User: The binder covers a strand edge, a neighbouring helix and nearby loops on its target, an M15 family metallopeptidase from an unclassified Mesorhizobium.

Target: MRQAIQRIAFCALLSAAGMFPVFAADLPAGFVRLADVDRTIRQDIRYARTDNFLRRKAAGYDAPVCILTVRAAEALSGVQKAIAAEGLTLVVFDCYRPARAVSDMGEWTGEGGPPDPQWYPAVKRKDLIAKGYIGELSTHSRGSTVDVAIARADRNTARNRPAVYQMPTRSISAPASTVSTR

Starting minibinder: MNVKDLSPKQQKKYKKISKIVKKALDKFIEDSDDDNLTFTLEFLGPVDDDDIYLFRITFEPIKK

How do they fit together?

Advisor: The binder's second strand pairs with the target's strand around Val148, while its helix lies against Val79. Residues numbered up to 64 here are the binder's, and higher ones the target's. Every structure and binding outcome is computed, not measured.

User: Leu41 has no steady contact, and loop residue Asp48 touches Arg161 and Pro162. Is p.Leu41Ile/p.Asp48Trp predicted to reduce binding?

Advisor: No, predicted binding holds. Ile41 forms a backbone hydrogen bond with Val179, and Trp48 reaches additional residues, including Phe93, without evident benefit. The starting design remains the incumbent, our best so far.

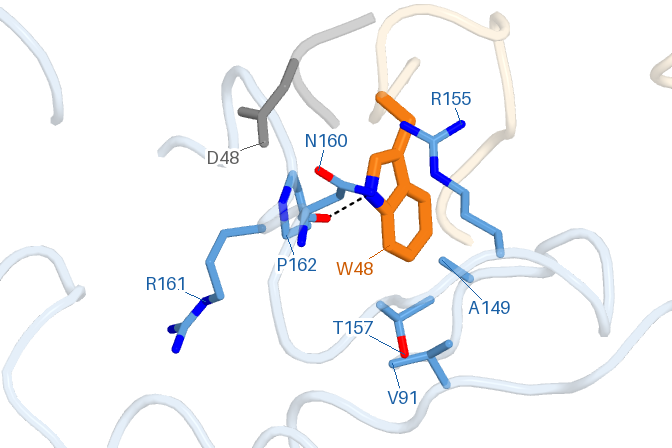
p.Asp48Trp near Arg155, Arg161 and Pro162, with the old side chain gray, the new orange and target residues blue. Dashes in these pictures mark polar contacts in a single prediction; the text counts only contacts that most of the models share.

User: On the strands, Phe39 grazes Ser180 and Glu60 grazes Arg142. Does p.Phe39Gln/p.Glu60Arg improve predicted affinity over the incumbent?

Advisor: No, it is poorer. Neither replacement holds a contact. Losing the ring or bringing positive charge near Arg142 could be responsible.

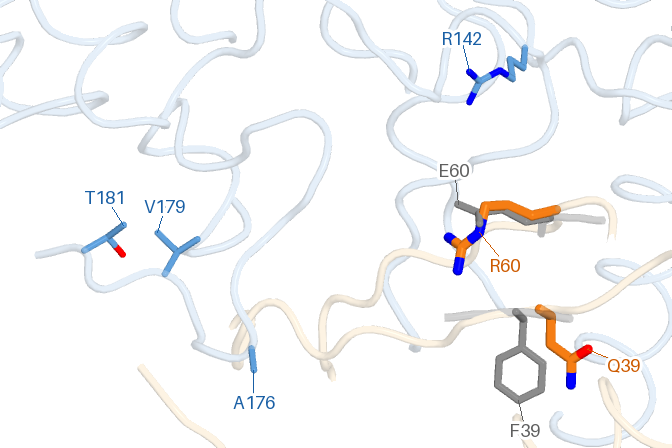
p.Phe39Gln/p.Glu60Arg with Arg142 and Val179.

User: Is p.Phe39Leu/p.Glu42Gln a predicted gain or loss? Glu42, also on the first strand, skims Arg170.

Advisor: Seemingly a loss. Leu39 meets Val179 and Gln42 meets Ala176, but the Asp51–Arg155 salt bridge disappears, perhaps outweighing them.

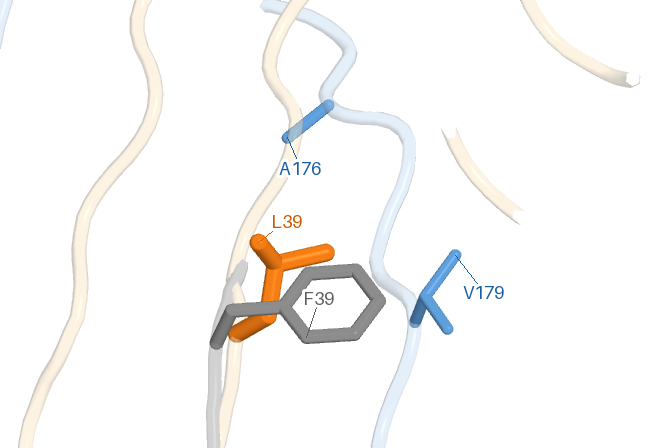
p.Phe39Leu with Ala176 and Val179.

User: Helix residue Phe28 rests on Glu74 and Ala75, while Ile57 pairs with Val146 and touches Val148. Should p.Phe28Tyr/p.Ile57Lys weaken modelled binding?

Advisor: Yes, greatly. Tyr28 hydrogen-bonds to Arg71's backbone, but Lys57 loses the strand pairing and the binder shifts. A charge probably suits those valines badly.

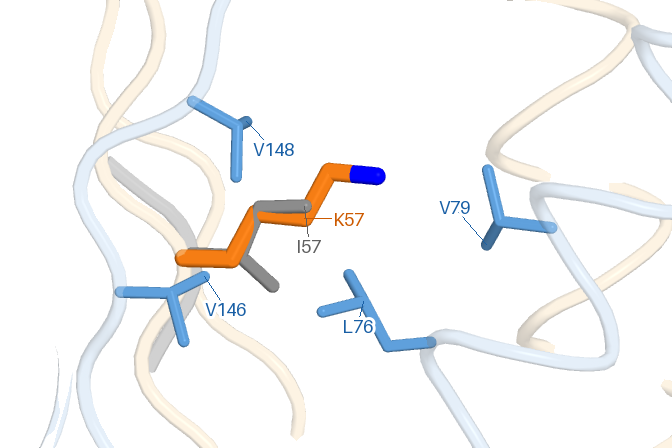
p.Ile57Lys among Leu76, Val146 and Val148.

User: Helix residue Val21 touches Val79 and Ile150, and Arg56 salt-bridges Asp147. Does p.Val21Phe/p.Phe39Asn/p.Arg56Asn raise predicted affinity?

Advisor: No, it is far poorer. The binder moves, with Phe21 keeping both partners and Asn39 finding none. Asn56 has only a hydrogen bond to Asp147, a plausible cost, though these mutations cannot be separated.

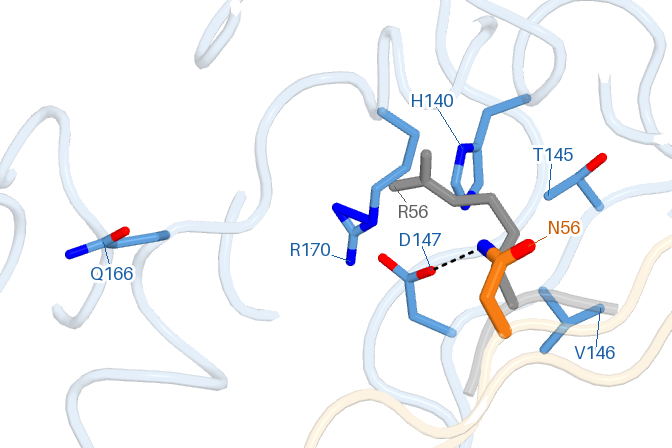
p.Arg56Asn with His140, Thr145 and Asp147.

User: In the loops, Val3 has no lasting contact and Ile52 touches Ala151. How does p.Val3Met/p.Ile52Tyr fare in the model?

Advisor: Seemingly a wash. Met3 stays free, while Tyr52 adds Ala149, Pro162 and a hydrogen bond to Asn160's backbone. Extra loop contacts apparently count for little.

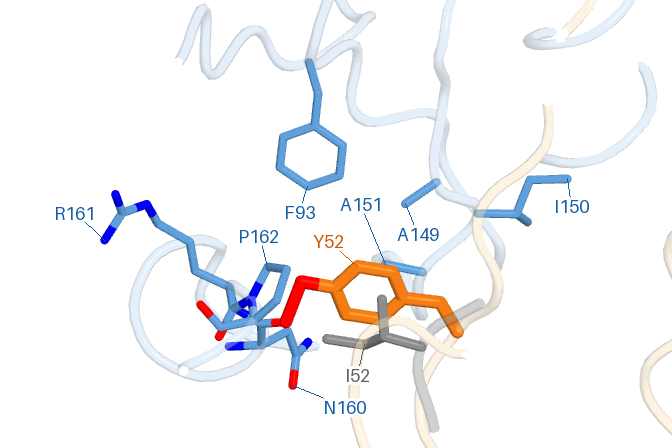
p.Ile52Tyr with Ala151, Asn160 and Pro162.

User: Tyr53 pairs with Ile150 through its backbone, and Phe39 still brushes Ser180. Does p.Phe39Tyr/p.Tyr53Phe reduce predicted binding?

Advisor: No, it increases it, making this the incumbent. Phe53 keeps the pairing and Tyr39 has no steady partner, so their contacts offer no explanation. Elsewhere, Ile17 gains Leu88 and Leu54 gains Ala149.

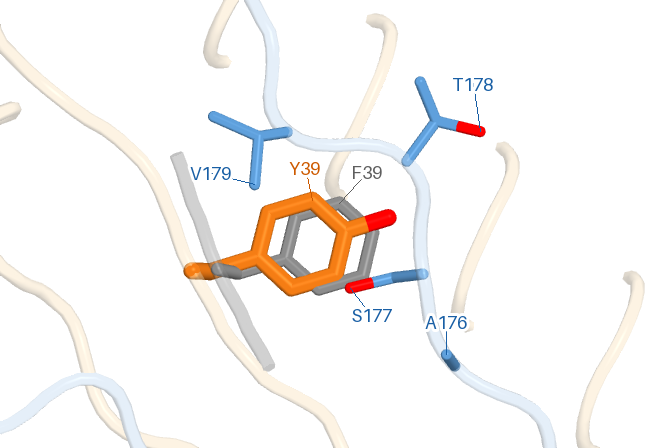
p.Phe39Tyr beside target residues Ala176 to Val179.

User: Strand residue Leu44 grazes Asp147 and Met167, and loop residue Asp51 now salt-bridges Arg152. Does p.Leu44Glu/p.Asp51Glu give better computed affinity?

Advisor: No, about equal. Both glutamates make only glancing contact as the binder shifts. A new Asp48–Arg155 salt bridge may offset the lost one.

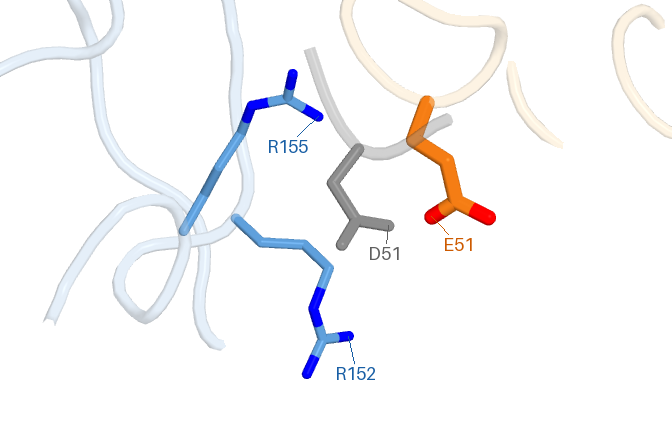
p.Asp51Glu with Arg152 and Arg155.

User: Helix residue Leu25 sits on Val79, and strand residue Phe43 skims Ile172. Is p.Leu25Arg/p.Phe43Leu an expected gain or loss?

Advisor: Seemingly a large loss. Arg25 leaves Val79, Leu43 scarcely reaches the target, and the displaced binder loses its Lys16–Glu86 salt bridge. Arginine likely disrupts the helix's hydrophobic face.

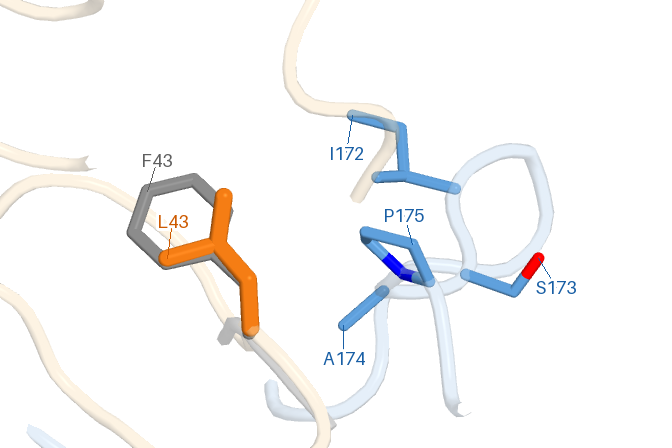
p.Phe43Leu beside target residues Ile172 to Pro175.

User: Phe28 lies against Arg71, Glu74 and Ala75, and strand residue Leu54 against Phe93, Val148 and Ala149. Does p.Phe28Tyr/p.Leu54Tyr lower modelled binding?

Advisor: No, it raises it, and both mutations are kept. In a shifted pose, Tyr28 hydrogen-bonds to Glu74, while Tyr54 retains Phe93 and Ala149. Either the hydroxyl bond or aromatic packing could help. This also points to Lys57 as the problem in the earlier Tyr28 trial.

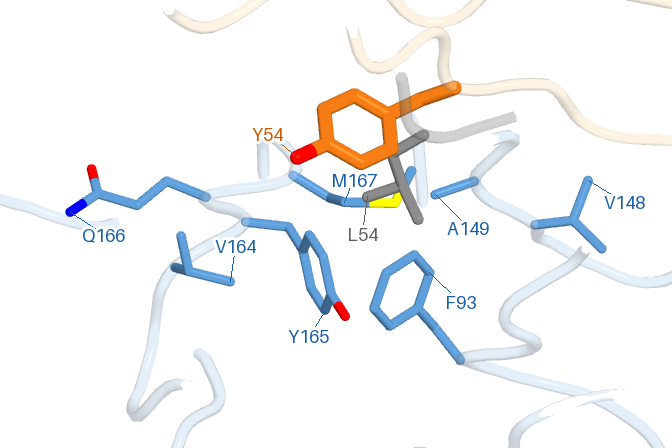
p.Leu54Tyr with Phe93, Val148 and Ala149.

User: Loop residue Asp5 has no steady partner, while Phe55 pairs with Val148 and touches Ile150. Does p.Asp5Glu/p.Phe55Lys beat the incumbent's predicted affinity?

Advisor: No, it is poorer. Glu5 stays free and Lys55 keeps both contacts, though Arg56 packs less against Asp147. Lysine is probably an inferior cover for hydrophobic Ile150.

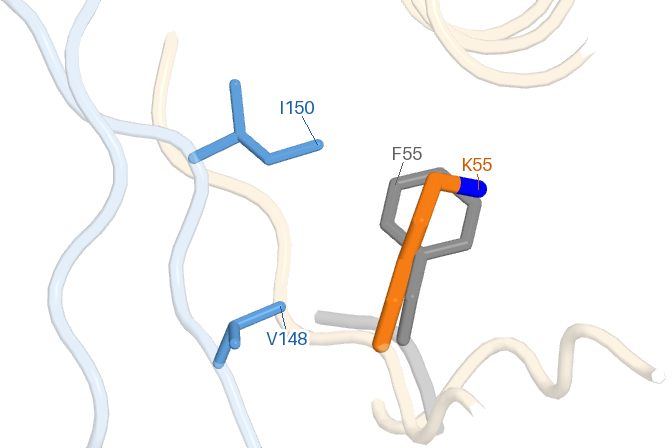
p.Phe55Lys with Val148 and Ile150.

User: Loop residue Val47 now lacks contacts, Ile52 touches Ala151, and strand residue Phe59 meets Ala72, Ala75 and Ser144. What is predicted for p.Val47Glu/p.Ile52Thr/p.Phe59Val?

Advisor: Seemingly a gain, and all three carry forward. Glu47 brushes Asn160 and Arg161, Thr52 keeps Ala151, and Val59 keeps both alanines and the Ser144 pairing. The binder resettles, bringing Lys22 to Ser180 and Glu30 to Arg182. A smaller residue 59 may allow this, but no trial isolates it.

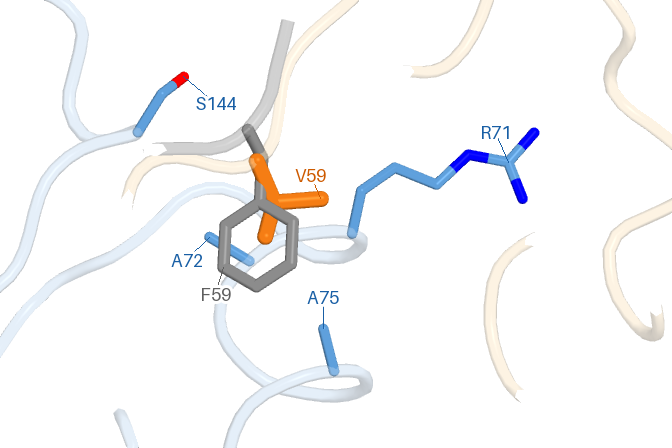
p.Phe59Val with Ala72, Ala75 and Ser144.

User: Helix residue Lys15 has no stable contact, and strand residue Thr38 hydrogen-bonds to Arg182's backbone. Does p.Lys15Tyr/p.Thr38Ile reduce expected binding?

Advisor: No, it holds, and the incumbent stays. Tyr15 finds no partner. Ile38 leans on Thr181, perhaps compensating for the lost hydrogen bond and Glu30–Arg182 salt bridge.

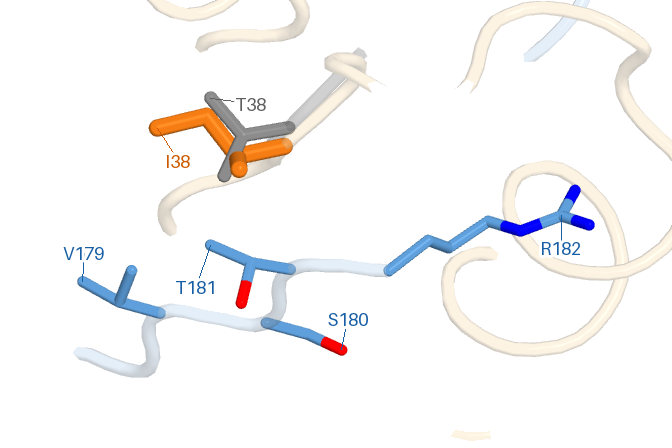
p.Thr38Ile with Thr181 and Arg182.

User: Tyr28 bonds to Glu74, Phe43 grazes Thr178, and Phe53 pairs with Ile150. Does p.Tyr28Trp/p.Phe43Tyr/p.Phe53Tyr improve modelled affinity?

Advisor: No, it is poorer. Tyr43 gains a backbone hydrogen bond with Ser177 and Tyr53 stays paired, but Trp28 loses the Glu74 bond. That, or undoing Phe53, may explain it.

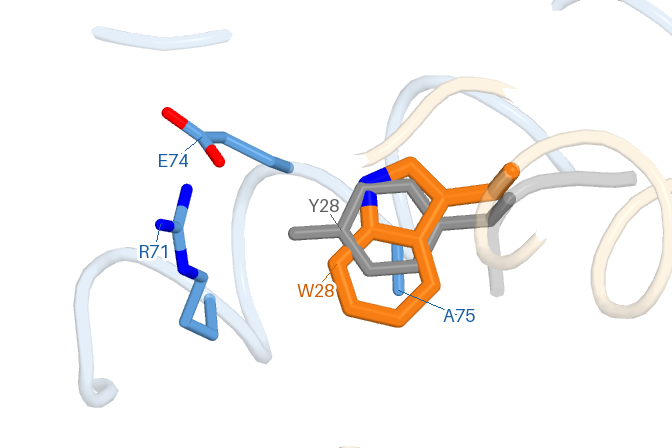
p.Tyr28Trp with Arg71, Glu74 and Ala75.

User: Glu42 brushes Thr178, and Ile57 pairs with Val146. Is p.Glu42Pro/p.Ile57Tyr a computed gain or loss?

Advisor: Seemingly a large loss. Tyr57 stays paired and presses on Val146, while Pro42 skims Ser173 and Ala174. The binder shifts, and Lys22 and Glu30 lose their partners. Proline may distort the first strand, or tyrosine may crowd a site suited to isoleucine.

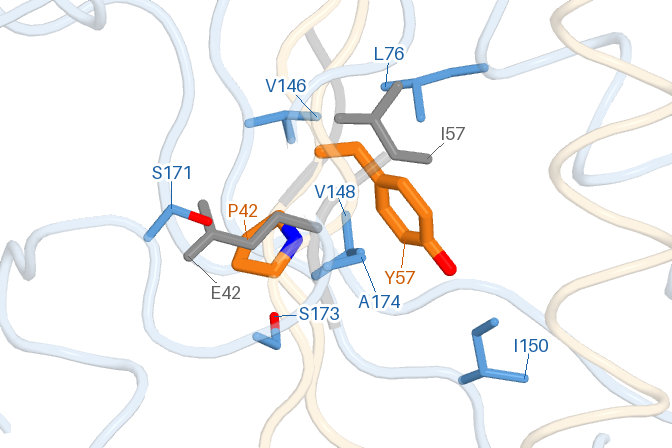
p.Glu42Pro/p.Ile57Tyr with Val146, Val148 and Ser173.

User: Terminal Met1 grazes the loop around Pro175, and Asp5 remains free. Does p.Met1Val/p.Asp5Leu weaken predicted binding?

Advisor: No, it holds. Val1 brushes Arg182 and Leu5 has no steady contact. Lys22 and Glu30 lose their partners in another shift, suggesting those contacts are dispensable.

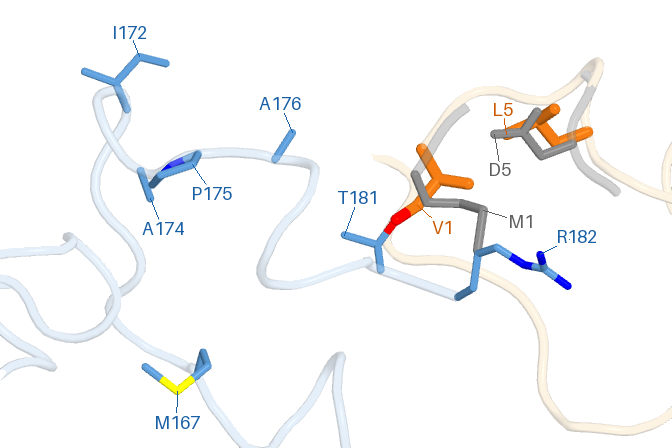
p.Met1Val/p.Asp5Leu with Pro175 and Arg182.

User: Which design is best overall, and what does this target want?

Advisor: The incumbent carries p.Phe28Tyr/p.Phe39Tyr/p.Val47Glu/p.Ile52Thr/p.Tyr53Phe/p.Leu54Tyr/p.Phe59Val. It is predicted to bind far better than the start, through a confidently modelled interface.

Final sequence: MNVKDLSPKQQKKYKKISKIVKKALDKYIEDSDDDNLTYTLEFLGPEDDDDTFYFRITVEPIKK

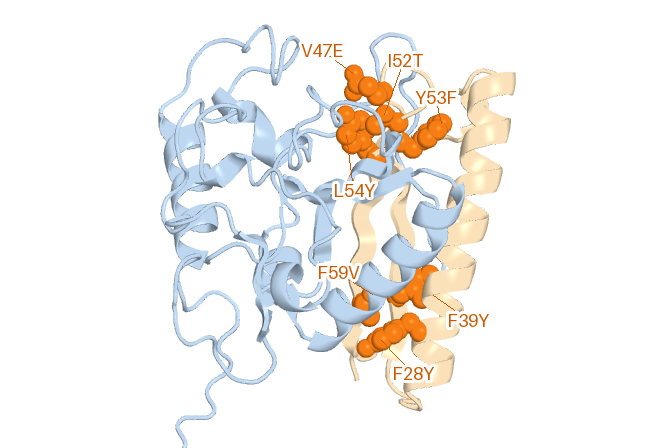
The final complex, with the target pale blue, the binder pale orange and changed side chains as orange spheres.

The predictions favor a strand whose backbone at Phe53, Phe55, Ile57 and Val59 pairs with the target's Ile150, Val148, Val146 and Ser144. Along it they favor aromatics at 53 to 55, arginine at 56 for Asp147, isoleucine at 57 and a compact hydrophobic residue at 59. On the helix, they favor hydrophobic side chains at 17, 20, 21, 24 and 25 over the patch around Val79, with tyrosine at 28 for Glu74. An aromatic at 39, finally resting on Arg182, also seems preferred.

Mutations always come in combination here, so these preferences are inferences. The predictions argue against positive charge at 25, 55 or 57, against tryptophan at 28, and against pairing proline at 42 with tyrosine at 57. Enlarging loop residues 48 or 52 just to add contacts brings no predicted benefit.